The target is ribosome-binding factor A from an Acidiferrobacteraceae bacterium.

Target sequence: MQRIDRTRRIGELIKRALPGIIREKCADWNMGLLSITATEVTKDLKSAIVFVTLLGSKDNQENITSLLNAESSYFRKDLSYVLDLRHTPTIEFRYDASIEKGVYLSKLIDNLKTESNINLTQDE

Starting binder, a nanobody (both chains are numbered sequentially): QVQLQESGGGLVQAGGSLRLSCAVSGIAVDKLTNYWYRQAPGKQRELVAIIDRKGAILYADSAKGRFTISRDNTKNTVYLQMDNLKPEDTAVYYCNARINGAKYWGQGTQVTVSS

Every structure and outcome described here was computed, and none was measured.

## Candidate 1: A56Q + R98G

Carrying A56Q + R98G, the binder was predicted to interact with the target far more weakly than the starting design did. A56, in the binder's CDR2 loop, had rested against target N63, while R98 in CDR3 had formed a salt bridge with target E71. The variant could not be placed reliably on the target. Glycine cannot supply the charge pair, and glutamine may have been too long for the space alanine filled, but either mutation could have been responsible. The starting design was kept.

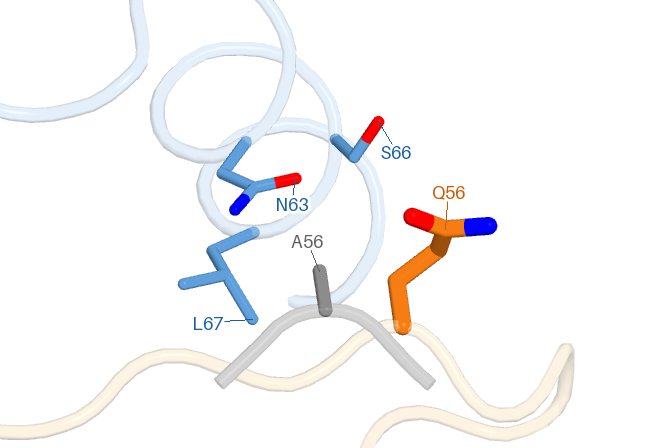
A56Q is shown with target N63, S66 and L67, with the old side chain in gray, the new one in orange and target residues in blue. Here and below, any dashes link polar atoms that lie close in one sampled model; the text counts only contacts that most of the models share.

## Candidate 2: D52L

D52L was likely detrimental to binding, relative to the starting design. Binder D52, in CDR2, had hydrogen-bonded to target S66 and lain against target L67. With leucine there, the model found no trustworthy arrangement of the complex. Leucine might seem a natural partner for L67, but its side chain cannot hydrogen-bond, which suggests that the polar link to S66 mattered more than added hydrophobic surface. D52 stayed.

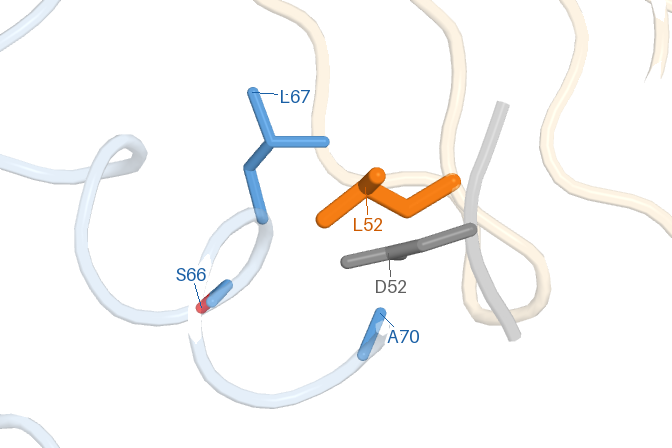
D52L is shown with target S66, L67 and A70.

## Candidate 3: G55D

For the binder carrying G55D, the computed association with the target was favored over that of the starting design. G55, in CDR2, had made no consistent contact, and the aspartate only grazed target N63. So slight a touch hardly explains the gain. Aspartate might have steadied the loop by replacing a flexible glycine, though that is conjecture. G55D was carried forward, making this the best design so far.

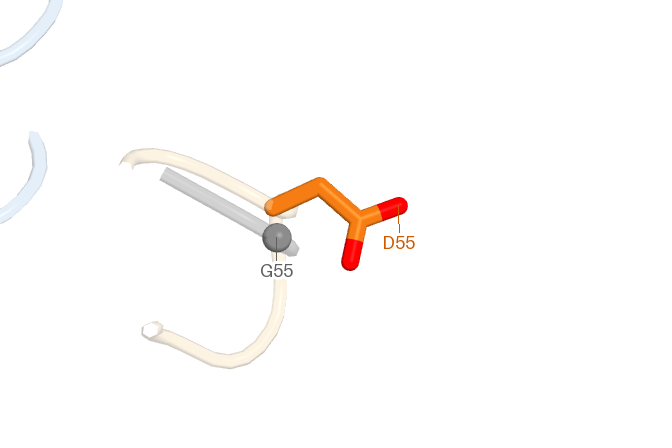
G55D is shown on the binder, with no target residue near enough to be drawn.

## Candidate 4: Y35W + L58S

Y35W + L58S was predicted to make the binder bind much worse than the best design so far. Y35, in CDR1, had hydrogen-bonded to target E71, and L58, in CDR2, had nestled against target W29, I64 and L67. No dependable binding mode emerged for the variant. Tryptophan is bulkier than tyrosine and lacks its hydroxyl, while serine is small and polar, a poor match for a hydrophobic patch. Either could account for the loss, and neither was kept.

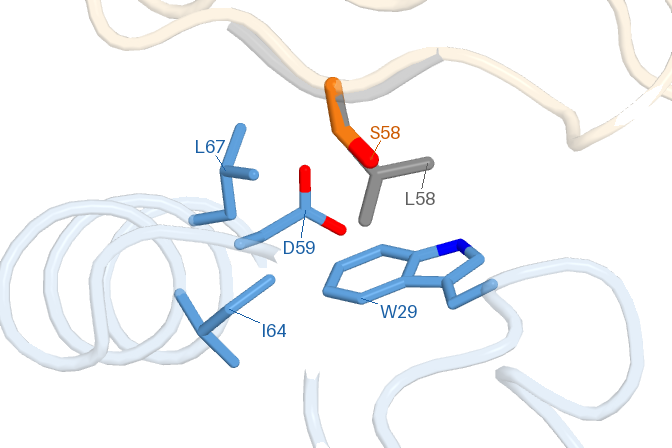
L58S is shown with target W29, D59, I64 and L67, with the variant overlaid on the earlier design's pose.

## Candidate 5: N34I + A102D

The N34I + A102D variant was modelled to bind more tightly than the best design so far. Position 34, in CDR1, had no stable target contact as either residue, and position 102, in CDR3, only brushed target Y74 before and after. Elsewhere, binder Y35 gained packing against target E71, while binder K64 lost its salt bridge to target D59.

Isoleucine may have helped to seat its neighbor Y35, but the two mutations were not tested apart. Both joined G55D in the best design so far.

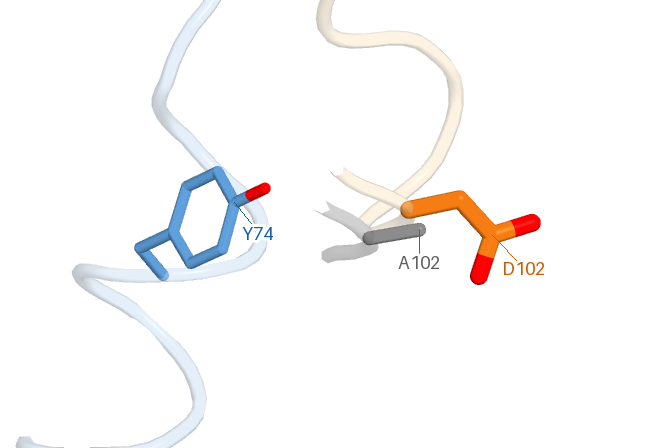
A102D is shown with target Y74.

## Candidate 6: L58F

Carrying L58F, the binder had a far weaker predicted interaction with the target than the best design so far. Binder L58 had sat against target W29 and L67, and phenylalanine left the complex without a credible pose. Because this mutation came alone, it showed that being hydrophobic was not enough at this position. The site probably suited leucine's particular size and shape better than a larger, rigid ring. L58 was retained.

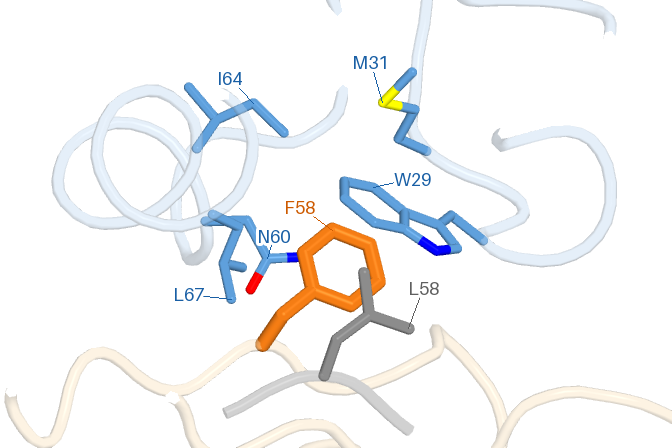
L58F is shown with target W29, M31, N60, I64 and L67.

## Candidate 7: D55G + Y59R

D55G + Y59R was likely very detrimental to binding, relative to the best design so far. Neither aspartate nor glycine at binder position 55 held a lasting contact in this comparison. Y59, also in CDR2, had held none, and arginine there merely skimmed target N60. The contacts did not explain so large a drop. Undoing the helpful G55D plausibly contributed, but its share could not be separated from that of Y59R. Both mutations were dropped.

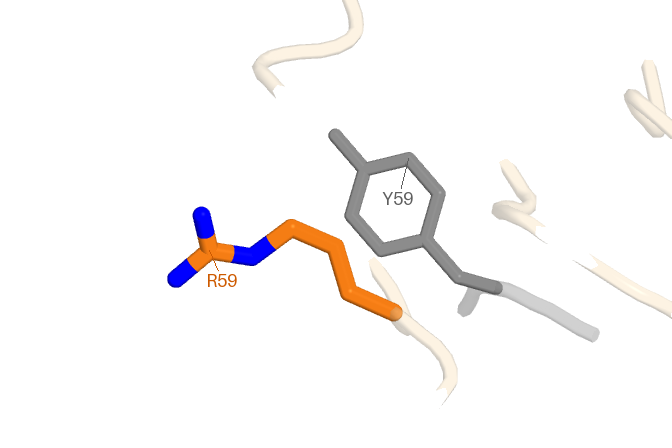
Y59R is shown on the binder, with no target residue close enough to appear.

## Candidate 8: K54H + A56L

With K54H + A56L, the predicted association was strongly disfavored relative to the best design so far. In the binder's CDR2, K54 had only lightly touched target S66, whereas A56 had fitted against target N63 and L67. The variant's placement on the target was uncertain. As with glutamine in candidate 1, a larger residue at position 56 may have crowded the target helix, although histidine at 54 could also have contributed. The pair was set aside.

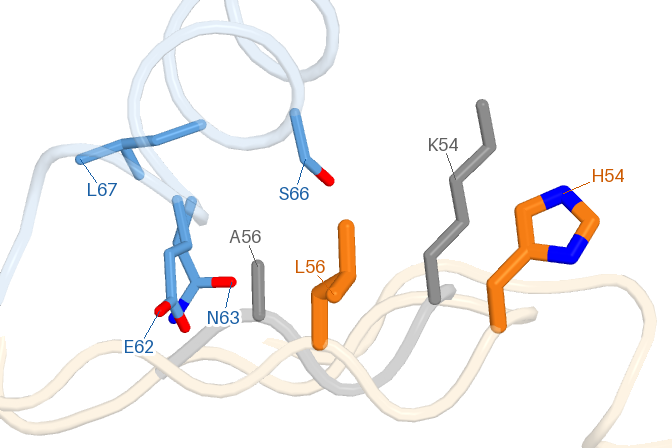
A56L and K54H are shown with target E62, N63, S66 and L67.

## Candidate 9: Y35K + Y59L

Y35K + Y59L made the binder bind worse in the prediction than the best design so far. Binder Y35 had both hydrogen-bonded to target E71 and packed against it, and lysine replaced this with a salt bridge to the same residue. Position 59 made no regular contact as tyrosine or leucine.

A new charge pair therefore did not guarantee a gain. Tyrosine's combination of ring and hydroxyl may have served E71 better, especially with binder R98 already supplying a positive charge, though Y59L could have carried a cost of its own. Both tyrosines stayed.

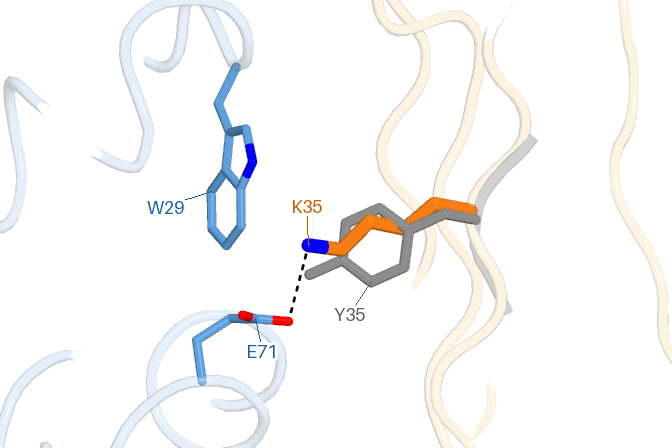
Y35K is shown with target W29 and E71.

## Candidate 10: D52V + G101R

The D52V + G101R variant was computed to bind far less tightly than the best design so far. Valine gave up binder D52's hydrogen bond to target S66 and its packing on L67, leaving a faint touch on target A70. In CDR3, G101 had grazed target S73 and Y74, and arginine now lay against Y74.

The effects spread: binder Y35 stopped packing on target E71, binder A56 came off target L67, and binder D61 lost its hydrogen bond to target N30. Losing the polar group at 52 may have loosened the wider interface, but arginine's role was not isolated. Neither mutation was adopted.

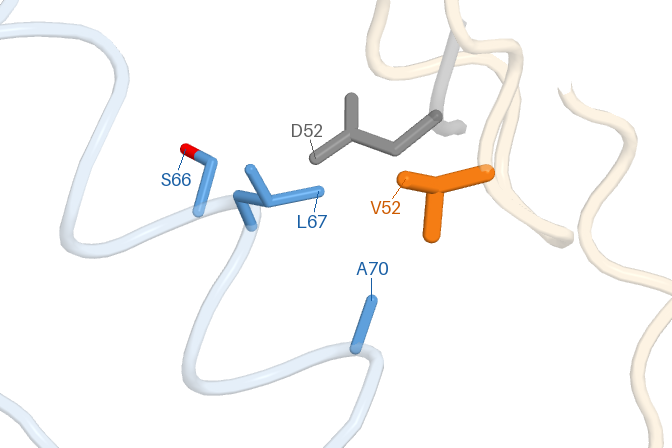
D52V is shown with target S66, L67 and A70.

## Candidate 11: D52N + K54D + D55G + N100D

Carrying D52N + K54D + D55G + N100D, the binder was expected to interact far more weakly than the best design so far. Asparagine at 52 preserved the hydrogen bond to target S66 and the packing on L67, and added a hydrogen bond to the S66 backbone. Position 54 still only brushed S66, and neither 55 nor 100, in CDR3, engaged the target before or after.

However, binder A56 lost its packing on target L67, and binder L58 lost its packing on target W29. The altered charges and restored glycine may have shifted CDR2, outweighing any local benefit at 52. The whole set was discarded.

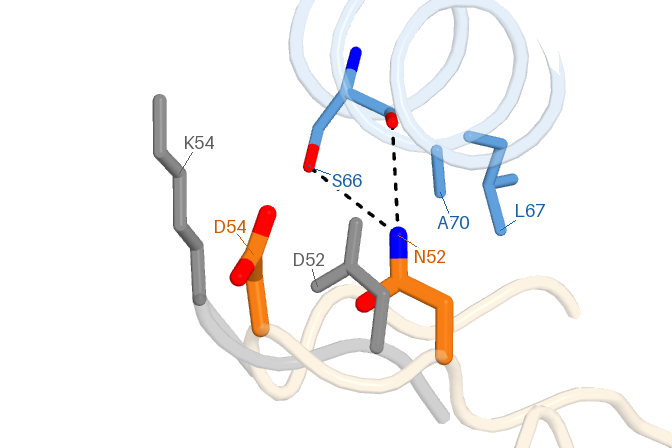
D52N and K54D are shown with target S66, L67 and A70.

## Candidate 12: D52K + L58I

D52K + L58I was likely highly detrimental to binding, compared with the best design so far. Binder D52 had engaged target S66 and L67, and binder L58 had covered target W29 and L67. The variant yielded no convincing complex. Lysine can hydrogen-bond, but it is much longer than aspartate and oppositely charged. Isoleucine matches leucine in size but branches closer to the backbone. Either could have spoiled the fit around target L67, and neither was kept.

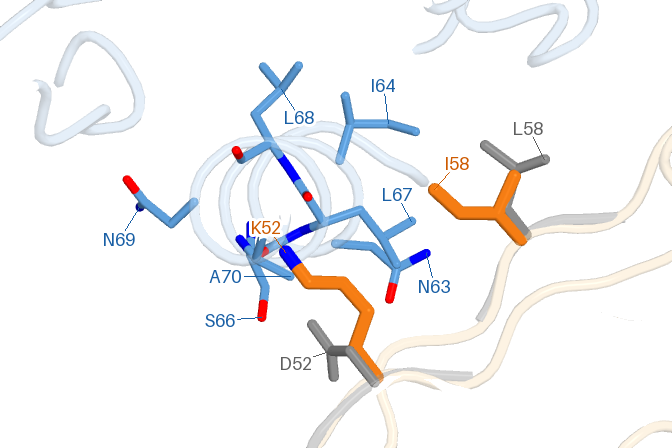
D52K and L58I are shown with target N63, I64, S66, L67, L68, N69 and A70, with the variant superimposed on the earlier design's pose.

## Candidate 13: I57L + Y59P

For the binder carrying I57L + Y59P, modelled association was heavily disfavored relative to the best design so far. The backbone of CDR2 residue 57 hydrogen-bonded to target N63 with either side chain, and position 59 had no persistent contact either way. The contacts thus offered no explanation. Proline restricts the backbone and lacks an amide hydrogen, so it may have strained the strand beside binder L58. The best design so far was unchanged.

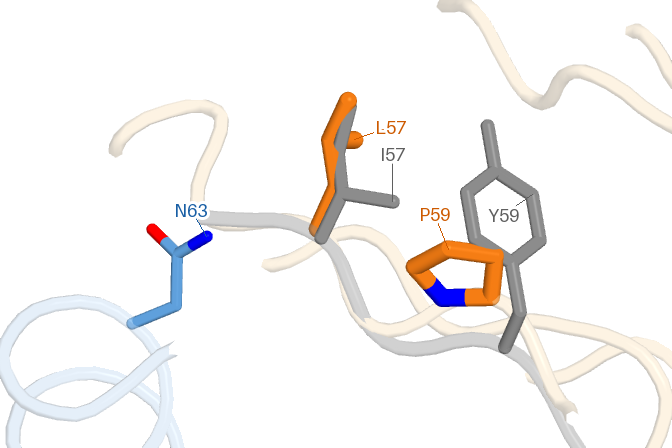
I57L and Y59P are shown with target N63.

## Candidate 14: K31I + D52A + R53S + D102R

K31I + D52A + R53S + D102R was predicted to make binding much worse than that of the best design so far. Binder positions 31, in CDR1, and 53, in CDR2, had no steady contact before or after. Alanine at 52 lost the hydrogen bond to target S66 and only skimmed L67 and A70. Arginine at 102 lost aspartate's light touch on target Y74. The missing S66 bond was a plausible cause, in line with candidates 2 and 10, although the charge reversal at 102 may also have mattered. None of the mutations was carried forward.

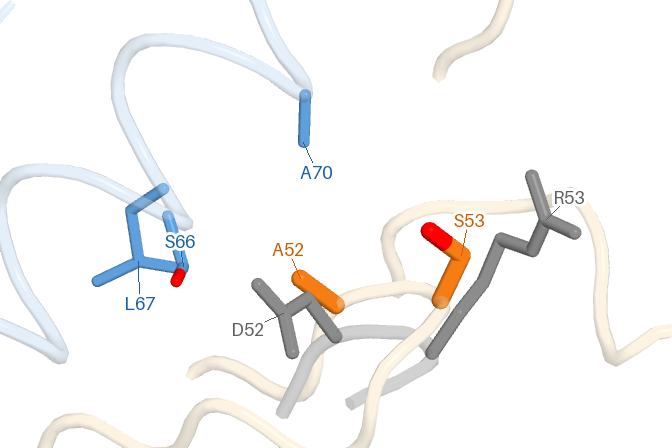
D52A and R53S are shown with target S66, L67 and A70.

## Candidate 15: K31I + D52N + R53S + G101I

The K31I + D52N + R53S + G101I variant was predicted to bind more tightly than the best design so far. Binder positions 31 and 53 again made no stable contact. N52 kept the hydrogen bond to target S66 and the packing on L67, and also bonded to the S66 backbone, probably because its amide can donate a hydrogen bond where a charged aspartate cannot. I101 packed against target S73, which glycine had only grazed.

Unlike in candidate 11, N52 came without any loss of packing at binder A56 or L58. Since D52N, K31I and R53S had each also appeared in a much weaker variant, and G101I was never tried alone, no single mutation could claim the gain. All were carried forward in the new best design so far.

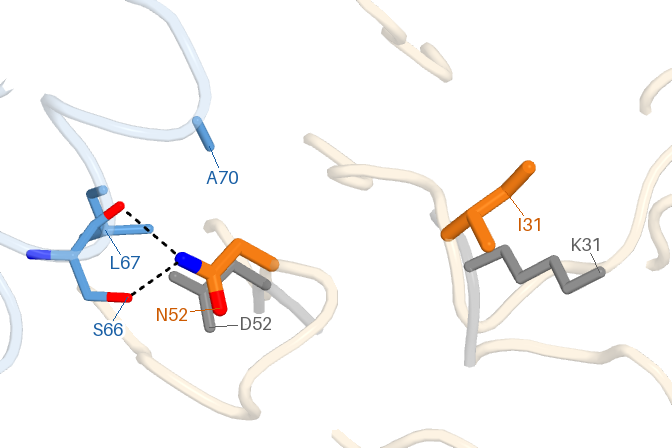
D52N and K31I are shown with target S66, L67 and A70.

## Candidate 16: A56V + L58V + R98Y + I101M

Carrying A56V + L58V + R98Y + I101M, the binder formed a far weaker computed interaction than the best design so far. Binder A56 had packed on target N63 and L67, L58 on target W29 and L67, and I101 on target S73, while R98 had paired with target E71. The variant could not be positioned with confidence. Valine added bulk at 56 and shortened the reach at 58, tyrosine removed the charge at 98, and methionine changed the shape at 101. Any of these might have hurt, and none was kept.

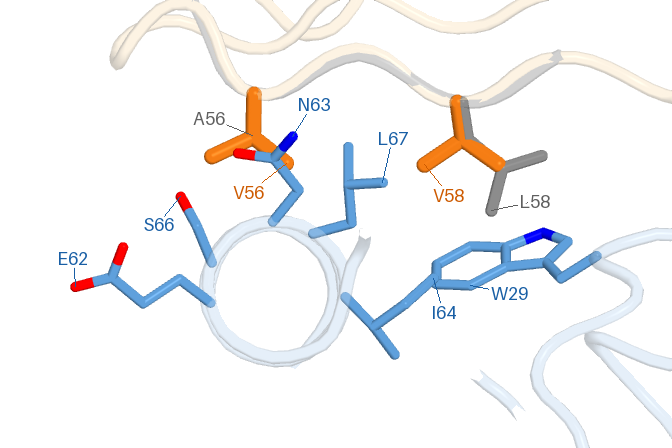
L58V and A56V are shown with target W29, E62, N63, I64, S66 and L67, with the variant overlaid on the earlier design's pose.

## What the target wants from a binder

Candidate 15 was the best design overall, with a confidently modelled interface and predicted binding far better than the start. It carried K31I + N34I + D52N + R53S + G55D + G101I + A102D.

Final sequence: QVQLQESGGGLVQAGGSLRLSCAVSGIAVDILTIYWYRQAPGKQRELVAIINSKDAILYADSAKGRFTISRDNTKNTVYLQMDNLKPEDTAVYYCNARINIDKYWGQGTQVTVSS

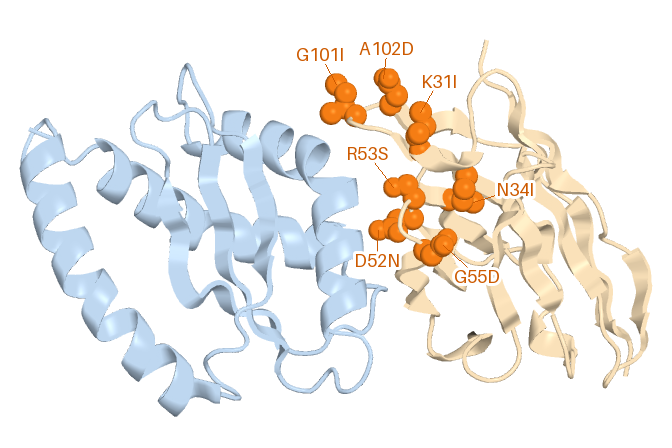
The whole final complex is shown with the target in pale blue, the binder in pale orange and the side chains that differ from the start as orange spheres.

The predictions favored a closely fitted hydrophobic surface over target W29 and L67. Binder I50 and L58 packed on both, framework L47 lay against target D28 and W29, and A56 met target N63 and L67. Leucine at 58 and a small residue at 56 were preferred: every variant that changed either lost a reliable pose, though only L58F was tested alone.

Around this patch, the predictions favored matched polar groups. Position 52 suited a short hydrogen-bonding residue, aspartate or asparagine, facing target S66. Target E71 was served by the ring and hydroxyl of binder Y35 and the positive charge of R98. Binder I101 packed on target S73, while D61 and K103, never varied, hydrogen-bonded to target N30 and Y74, respectively.

The computed results argued against nonpolar or long side chains at 52, extra bulk at 56, reshaping 58, and replacing Y35 or R98, although most of that evidence came from combined mutations. They also favored keeping D55 and Y59, which suggests that residues with little target contact can still matter to the interface.